The binder covered a mostly helical patch on an antibiotic biosynthesis monooxygenase from an Actinomycetes bacterium. Two helical stretches and a short loop formed this surface, where small residues lay among exposed charges.

Target sequence: MWARVSTYQFPHENVDQTLDQFNEALGSLAEPGLKRAELLVDRQSGKGMTITVWESEDALQASVDAANRIRSGAADASGASILDVQHYELVRDEAY

Starting binder, a minibinder of 93 residues: SLLARFERAYEEAKTDPEGFASAAYYLALLRSPSVRARLRREAAESGSGLDIGEMVDEMARAARRVADRVDDPEYAERMRRIVDRHVRRARAS

In silico complex, binder last:
Amino acid sequence: MWARVSTYQFPHENVDQTLDQFNEALGSLAEPGLKRAELLVDRQSGKGMTITVWESEDALQASVDAANRIRSGAADASGASILDVQHYELVRDEAY
Amino acid sequence: SLLARFERAYEEAKTDPEGFASAAYYLALLRSPSVRARLRREAAESGSGLDIGEMVDEMARAARRVADRVDDPEYAERMRRIVDRHVRRARAS
């Protein structure tokens, strides 16, 4: 499996509104091969992170344009800054 | 502007097979009171009429039209479930 990890600086004001907007962006992905998505926040610093996990590298790459559009939309609507976007191979994926 | 982003997502869904996620995302935003307030302010500044319920309906139709054009039935079904969920939440808020 493969993952996209994106990091953000959320504005300190209205963090819950920003989280709602990013949650709705993740909930709008229909692309084939999406296995899960996480939204993480450190409320003290305003640092945020999204993680999307895909069944294959091909599925991850096919999703790039859709992901870019909704990431930019969520950032613009909330005033968040996009700090980094990276792709990783998922070498361990265990549920306990 | 936020209103212009909604209009672009609507138009892209009409012509771009990959426009679903954007249309669905902007549809999902219409449940947010702050997004609605911002859209109303922008419409007032430009002298435009605005009907949030009509925006929900129009964006949902655009997103559903993308689902109608996909050949993969599991993909199309997932698209329709996302749209239905977003419409229900927008109407409940």

The binder's second helix lay across the site, with Tyr25 against target Glu24, Ala25, Gly73 and Ala74. Its fifth helix reached target Ser28 and the loop from Ala30 to Pro32. Salt bridges ran to target Asp20, Glu24, Arg69 and Asp76.

All structures and effects described here were computed, not measured by experiment. Each mutant was made from the best binder so far, called the parent, and compared with it.

The first mutant changed leucine 29 to tyrosine and arginine 31 to lysine. Its affinity was estimated to be lower than the parent's. The tyrosine kept the leucine's contact with target Gln21 and also reached Ala77 and the Gly73 backbone, while the lysine preserved the salt bridges to target Asp20 and Glu24. These contacts did not explain the decline.

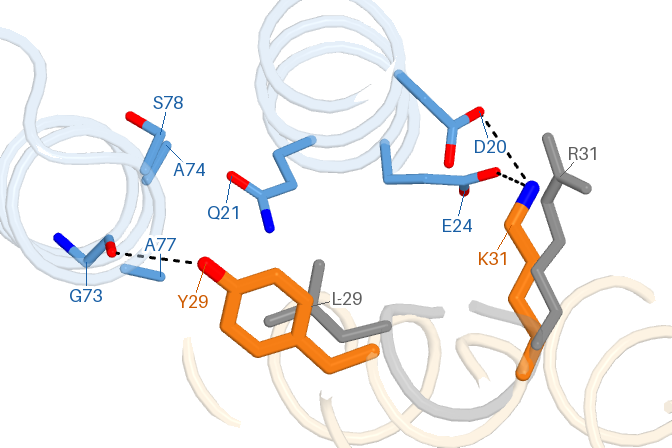
Leucine 29 to tyrosine and arginine 31 to lysine near target Asp20, Gln21, Glu24 and Gly73, with old side chains gray, new ones orange and target residues blue. In every panel, a dashed line is a polar contact in that particular model; a bond that most other predictions lack is treated as absent in the text.

A sequence combining glutamate 12 to lysine, tyrosine 25 to phenylalanine, leucine 29 to asparagine and arginine 78 to alanine was predicted to bind far more loosely. It could not be placed reliably on the target. Lysine may have been repelled by target Arg69, the glutamate's former partner, but no single mutation could be blamed.

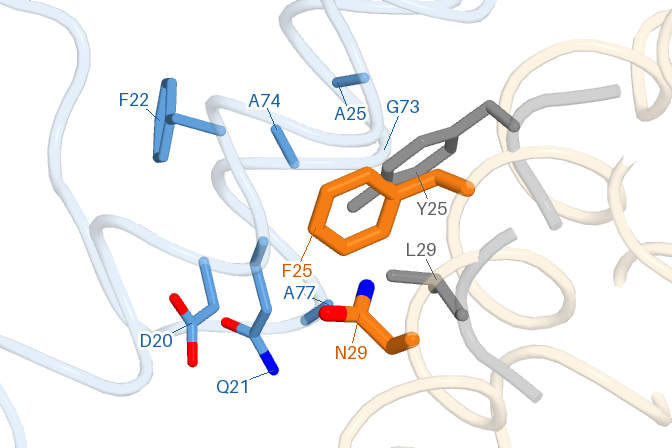
Tyrosine 25 to phenylalanine and leucine 29 to asparagine beside target Gln21, Ala25, Gly73 and Ala74.

Applied alone, arginine 78 to isoleucine was predicted to be detrimental to binding. Both side chains rested on target Ala30, but elsewhere binder Glu12 lost its salt bridge to target Arg69, and binder Arg31 its bridge to Asp20. The cost may therefore have come from a shift across the interface.

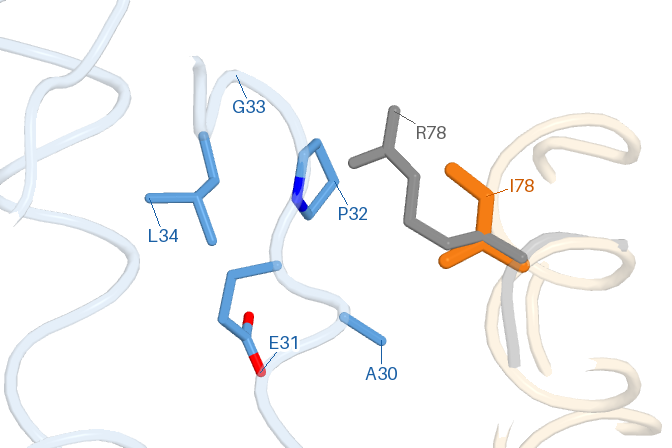
Arginine 78 to isoleucine beside target Ala30, Glu31 and Pro32.

With aspartate 16 to proline and phenylalanine 20 to aspartate, modelled binding was greatly diminished, and the binder's position became uncertain. The pair removed a salt bridge partner for target Arg69 and put a charge where a ring had covered target Ala30. Either could have been costly.

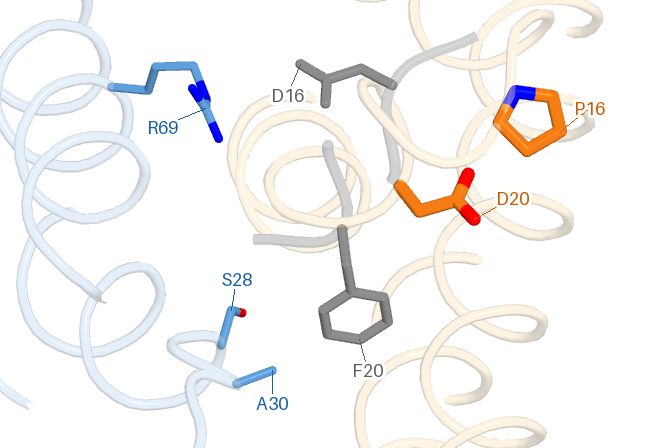
Aspartate 16 to proline and phenylalanine 20 to aspartate, with target Ser28, Ala30 and Arg69.

The computed effect of arginine 31 to phenylalanine with tyrosine 75 to arginine was to reduce binding. No dependable complex emerged. Phenylalanine could not replace the salt bridges to target Asp20 and Glu24, and arginine lacked the ring that had lain over the target loop.

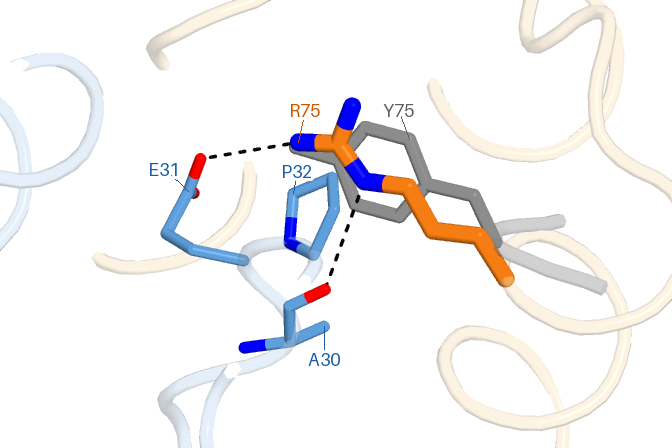
Tyrosine 75 to arginine at target Ala30, Glu31 and Pro32.

Another mutant combined arginine 5 to lysine, glutamate 12 to tryptophan, tyrosine 25 to phenylalanine and arginine 31 to histidine. Its affinity was estimated to be far higher, and it became the parent. Lysine kept the salt bridge to target Asp76, and tryptophan lay against target Arg69, which lost its bridges to binder positions 12 and 16. Phenylalanine retained the tyrosine's packing without the hydrogen bond to target Ala74, so the hydroxyl seemed dispensable. Histidine traded the arginine's salt bridges for a hydrogen bond to target Asp20, which now also paired with binder Arg89. The gain could not be assigned to one mutation.

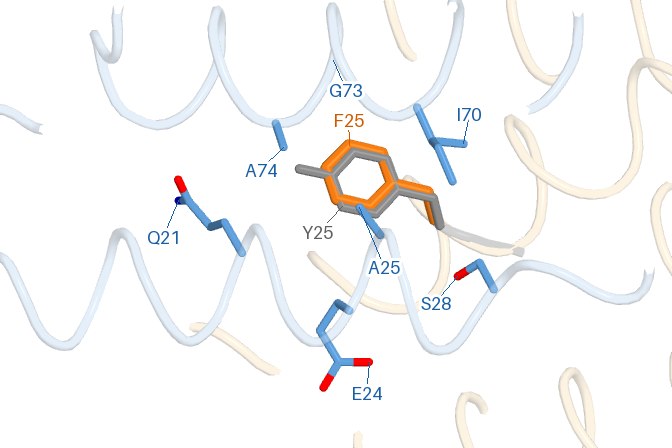
Tyrosine 25 to phenylalanine among target Glu24, Ala25, Ser28, Gly73 and Ala74.

The sequence containing glutamate 18 to aspartate, phenylalanine 25 to leucine, valine 35 to lysine and histidine 86 to alanine was predicted to bind much more loosely. Leucine touched target Ala25, Ile70 and Gly73 but no longer Glu24 or Ala74, and alanine gave up the hydrogen bond to target Ser28. These losses probably outweighed the lysine's new hold on target Ala77. The aspartate only grazed target Arg69.

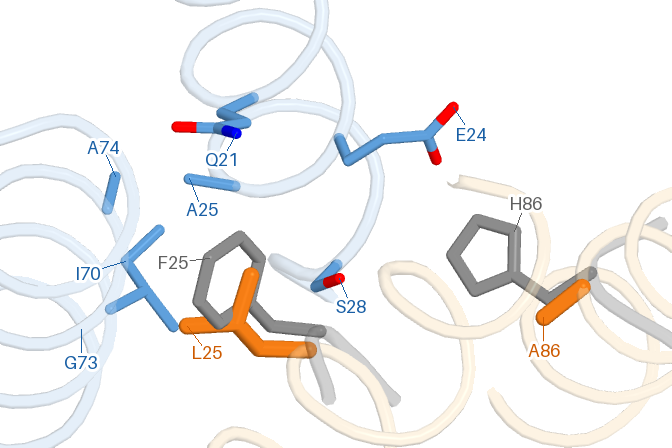
Phenylalanine 25 to leucine and histidine 86 to alanine, with target Glu24, Ala25, Ser28, Ile70 and Gly73.

Together, serine 22 to glutamate and isoleucine 82 to glutamine were predicted to be highly detrimental. The glutamate gained a salt bridge to target Arg69, while the glutamine exchanged packing on target Ser28 and Ala30 for a hydrogen bond to the Gly27 backbone. Binder Ala24 also left target Ser28. New polar contacts apparently did not compensate for the close nonpolar fit.

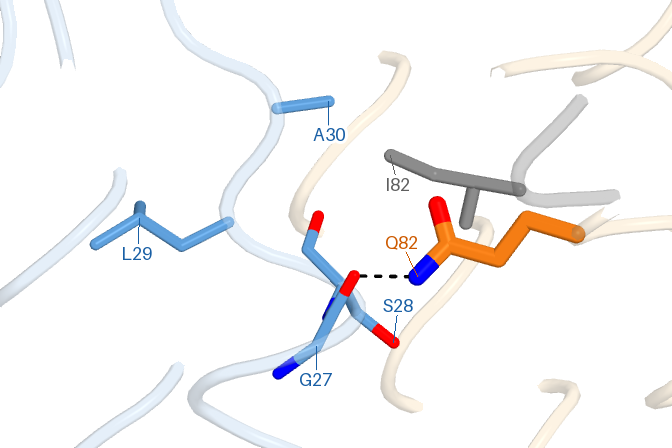
Isoleucine 82 to glutamine beside target Gly27, Ser28, Leu29 and Ala30.

In the mutant with glutamate 18 to valine and phenylalanine 25 to aspartate, computed binding was sharply diminished, with no trustworthy placement. Burying a carboxylate among small nonpolar residues and next to target Glu24 would be expensive, making position 25 the likelier cause.

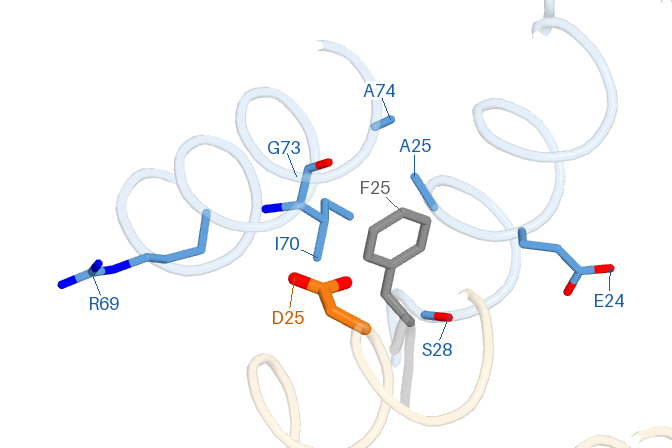
Phenylalanine 25 to aspartate, laid onto the parent's pose, near target Glu24, Ala25, Gly73 and Ala74.

The modelled effect of histidine 31 to arginine with tyrosine 75 to arginine was to reduce binding greatly. Arg31 restored the salt bridges to target Asp20 and Glu24. Arg75 reached target Pro32 and the Ala30 backbone but lost the tyrosine's broader packing and its hydrogen bond to Glu31, and binder Arg78 also left target Ala30. A looser grip on the loop was a plausible cause, though neither mutation was isolated.

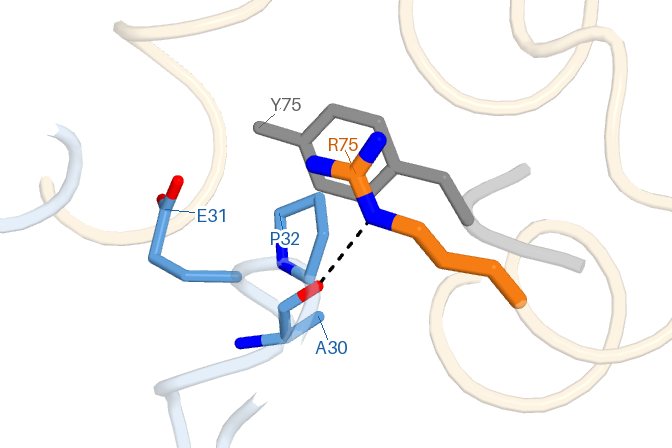
Tyrosine 75 to arginine against the target loop of Ala30, Glu31 and Pro32.

The affinity of the histidine 86 to leucine mutant was estimated to be far below the parent's. Leucine could not form the hydrogen bond to target Ser28 and merely brushed Glu24. This single mutation suggested that the position needed a polar group.

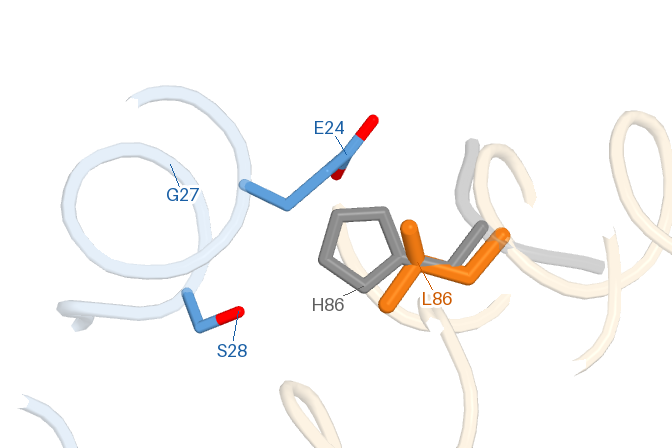
Histidine 86 to leucine near target Glu24, Gly27 and Ser28.

A sequence with alanine 21 to phenylalanine and isoleucine 82 to serine was expected to bind far more loosely. Its arrangement on the target was unresolved. The alanine had been loosely ringed by target Ser28, Leu29, Ala66 and Ile70, perhaps with too little room for phenylalanine, while serine removed much of the side chain covering target Ser28 and Ala30.

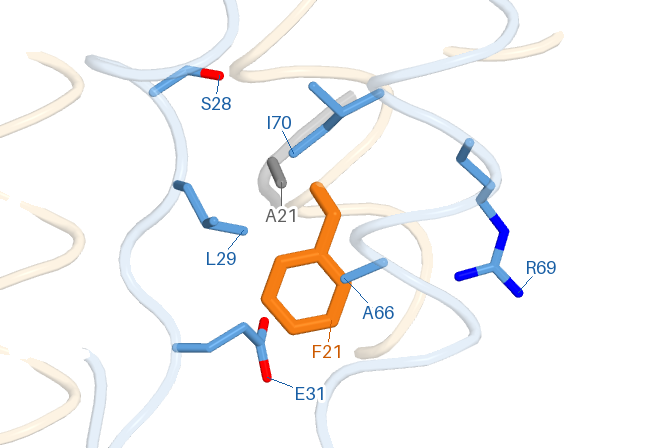
Alanine 21 to phenylalanine among target Ser28, Leu29, Ala66 and Ile70.

Applied to the same parent, alanine 28 to valine and leucine 29 to isoleucine were predicted to be strongly detrimental. No reliable complex was obtained. Both new residues branch at the beta carbon, which suits helices poorly and may have crowded target Glu24 and Gln21, their predecessors' partners.

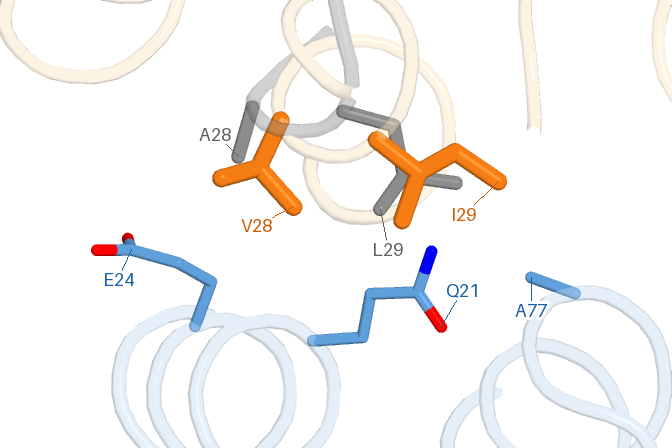
Alanine 28 to valine and leucine 29 to isoleucine facing target Gln21, Glu24 and Ala77.

With tryptophan 12 to tyrosine, predicted binding was essentially preserved, and the parent was kept. Tyrosine lay against target Arg69 as tryptophan had and added a hydrogen bond to it, without evident benefit.

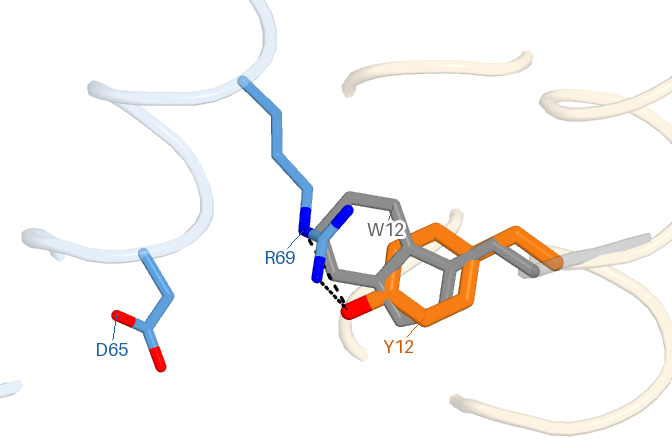
Tryptophan 12 to tyrosine beside target Asp65 and Arg69.

The computed effect of glutamate 18 to aspartate, phenylalanine 25 to glutamate, alanine 28 to phenylalanine and arginine 89 to glutamate was to reduce binding severely. The binder found no convincing position. The new glutamates would have faced target Glu24, one replacing the central ring and the other a salt bridge partner. Repulsion was plausible, as was crowding at position 28.

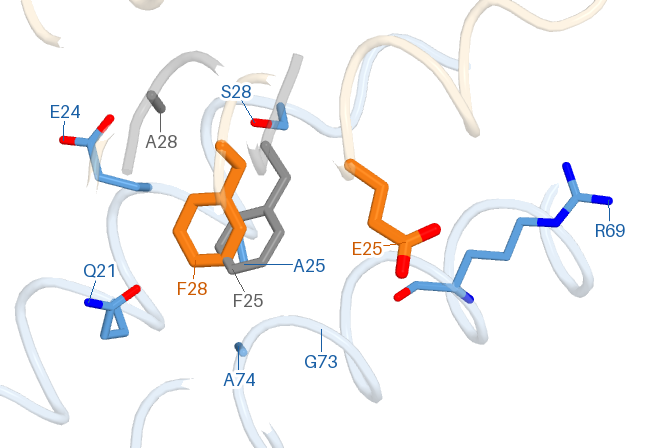
Phenylalanine 25 to glutamate and alanine 28 to phenylalanine near target Gln21, Glu24, Ala25 and Gly73.

The affinity of the tryptophan 12 to glutamate mutant was estimated to be higher, and it became the parent. The restored glutamate made only slight contact with target Arg69, but binder Asp16 regained its salt bridge there, and binder Ala21 settled against target Ala66. Removing the ring may have freed the arginine to pair with acidic residues. The earlier gain thus probably owed more to the tryptophan's companion mutations.

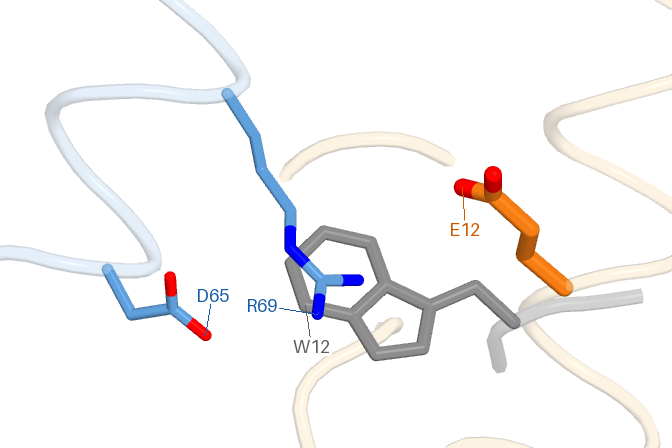
Tryptophan 12 to glutamate near target Asp65 and Arg69.

The sequence containing glycine 19 to serine, tyrosine 75 to leucine, histidine 86 to phenylalanine and arginine 89 to isoleucine was predicted to bind much more loosely. It had no well-defined placement. Gone were the side chains that had bonded to target Glu31, Ser28 and Glu24, although their separate costs were unknown.

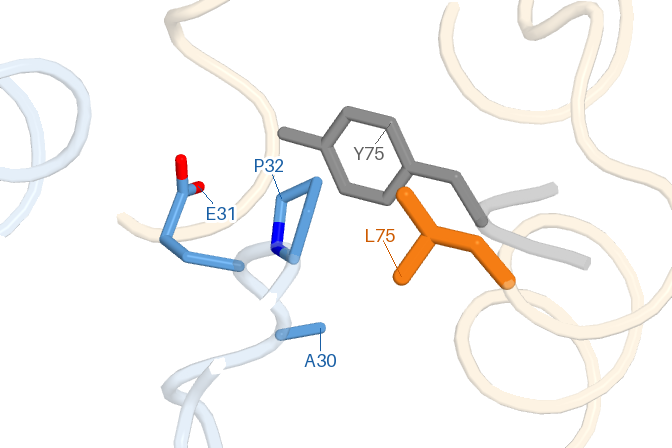
Tyrosine 75 to leucine alongside target Ala30, Glu31 and Pro32.

On its own, alanine 24 to valine was predicted to be highly detrimental. Valine still rested on target Ser28, and the contacts offered no clear explanation. Its extra bulk may have strained a tight approach between the helices.

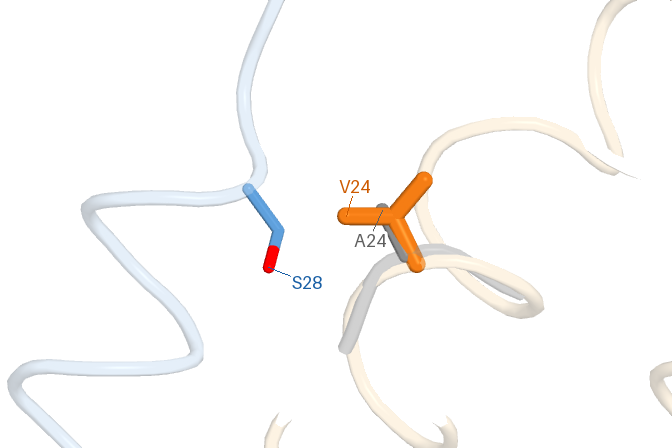
Alanine 24 to valine opposite target Ser28.

In the mutant with alanine 28 to glycine and histidine 86 to lysine, modelled binding was enhanced, and both mutations were kept. Lysine maintained the hydrogen bond to target Ser28 while engaging Glu24 through a salt bridge and a hydrogen bond to its backbone. Glycine nearly withdrew from target Glu24, and binder Leu29 now packed against that residue. Binder Arg89 also regained target Asp20. Glycine may have made room for this arrangement, but the two mutations were not tested separately.

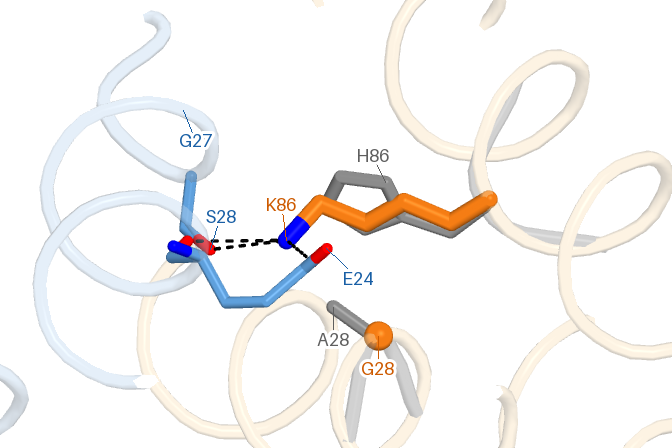
Alanine 28 to glycine and histidine 86 to lysine around target Glu24, Gly27 and Ser28.

This mutant was the best design overall: SLLAKFERAYEEAKTDPEGFASAAFYLGLLHSPSVRARLRREAAESGSGLDIGEMVDEMARAARRVADRVDDPEYAERMRRIVDRKVRRARAS

It differed from the start at Lys5, Phe25, Gly28, His31 and Lys86. Its interface was modelled with confidence, and its predicted binding was far stronger than the starting binder's.

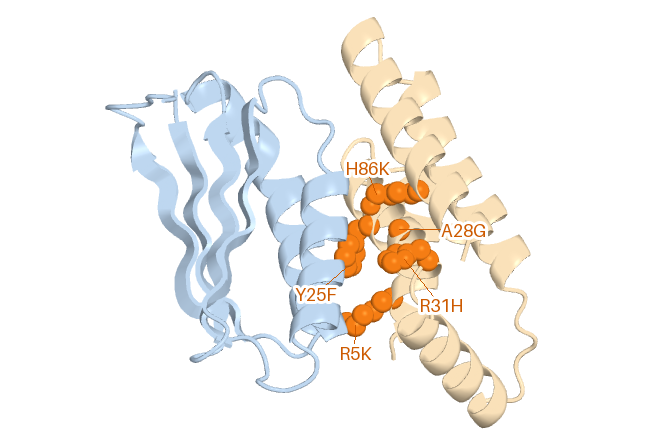
The final complex, with the target pale blue, the binder pale orange and side chains that differ from the start as orange spheres.

For this target, the predictions favored an aromatic ring at binder position 25, over target Ala25, Gly73 and Ala74, with small residues nearby at binder positions 21, 24 and 28. They favored retaining binder Phe20, Tyr75, Arg78 and Ile82 around target Ala30, and binder Leu29 against target Gln21. The polar target residues Asp20, Glu24 and Ser28 were best served by binder His31, Lys86 and Arg89, with position 86 apparently needing a hydrogen-bonding side chain. At the edges, binder Glu12 and Asp16 suited target Arg69, and binder Lys5 suited target Asp76.

The predictions disfavored acidic residues at position 25, added bulk at position 24, a nonpolar residue at position 86 and polar replacements for the side chains packed around the target loop. Much of this evidence came from combined mutations, so the conclusions were firmest for positions 12, 24, 78 and 86, which were varied alone.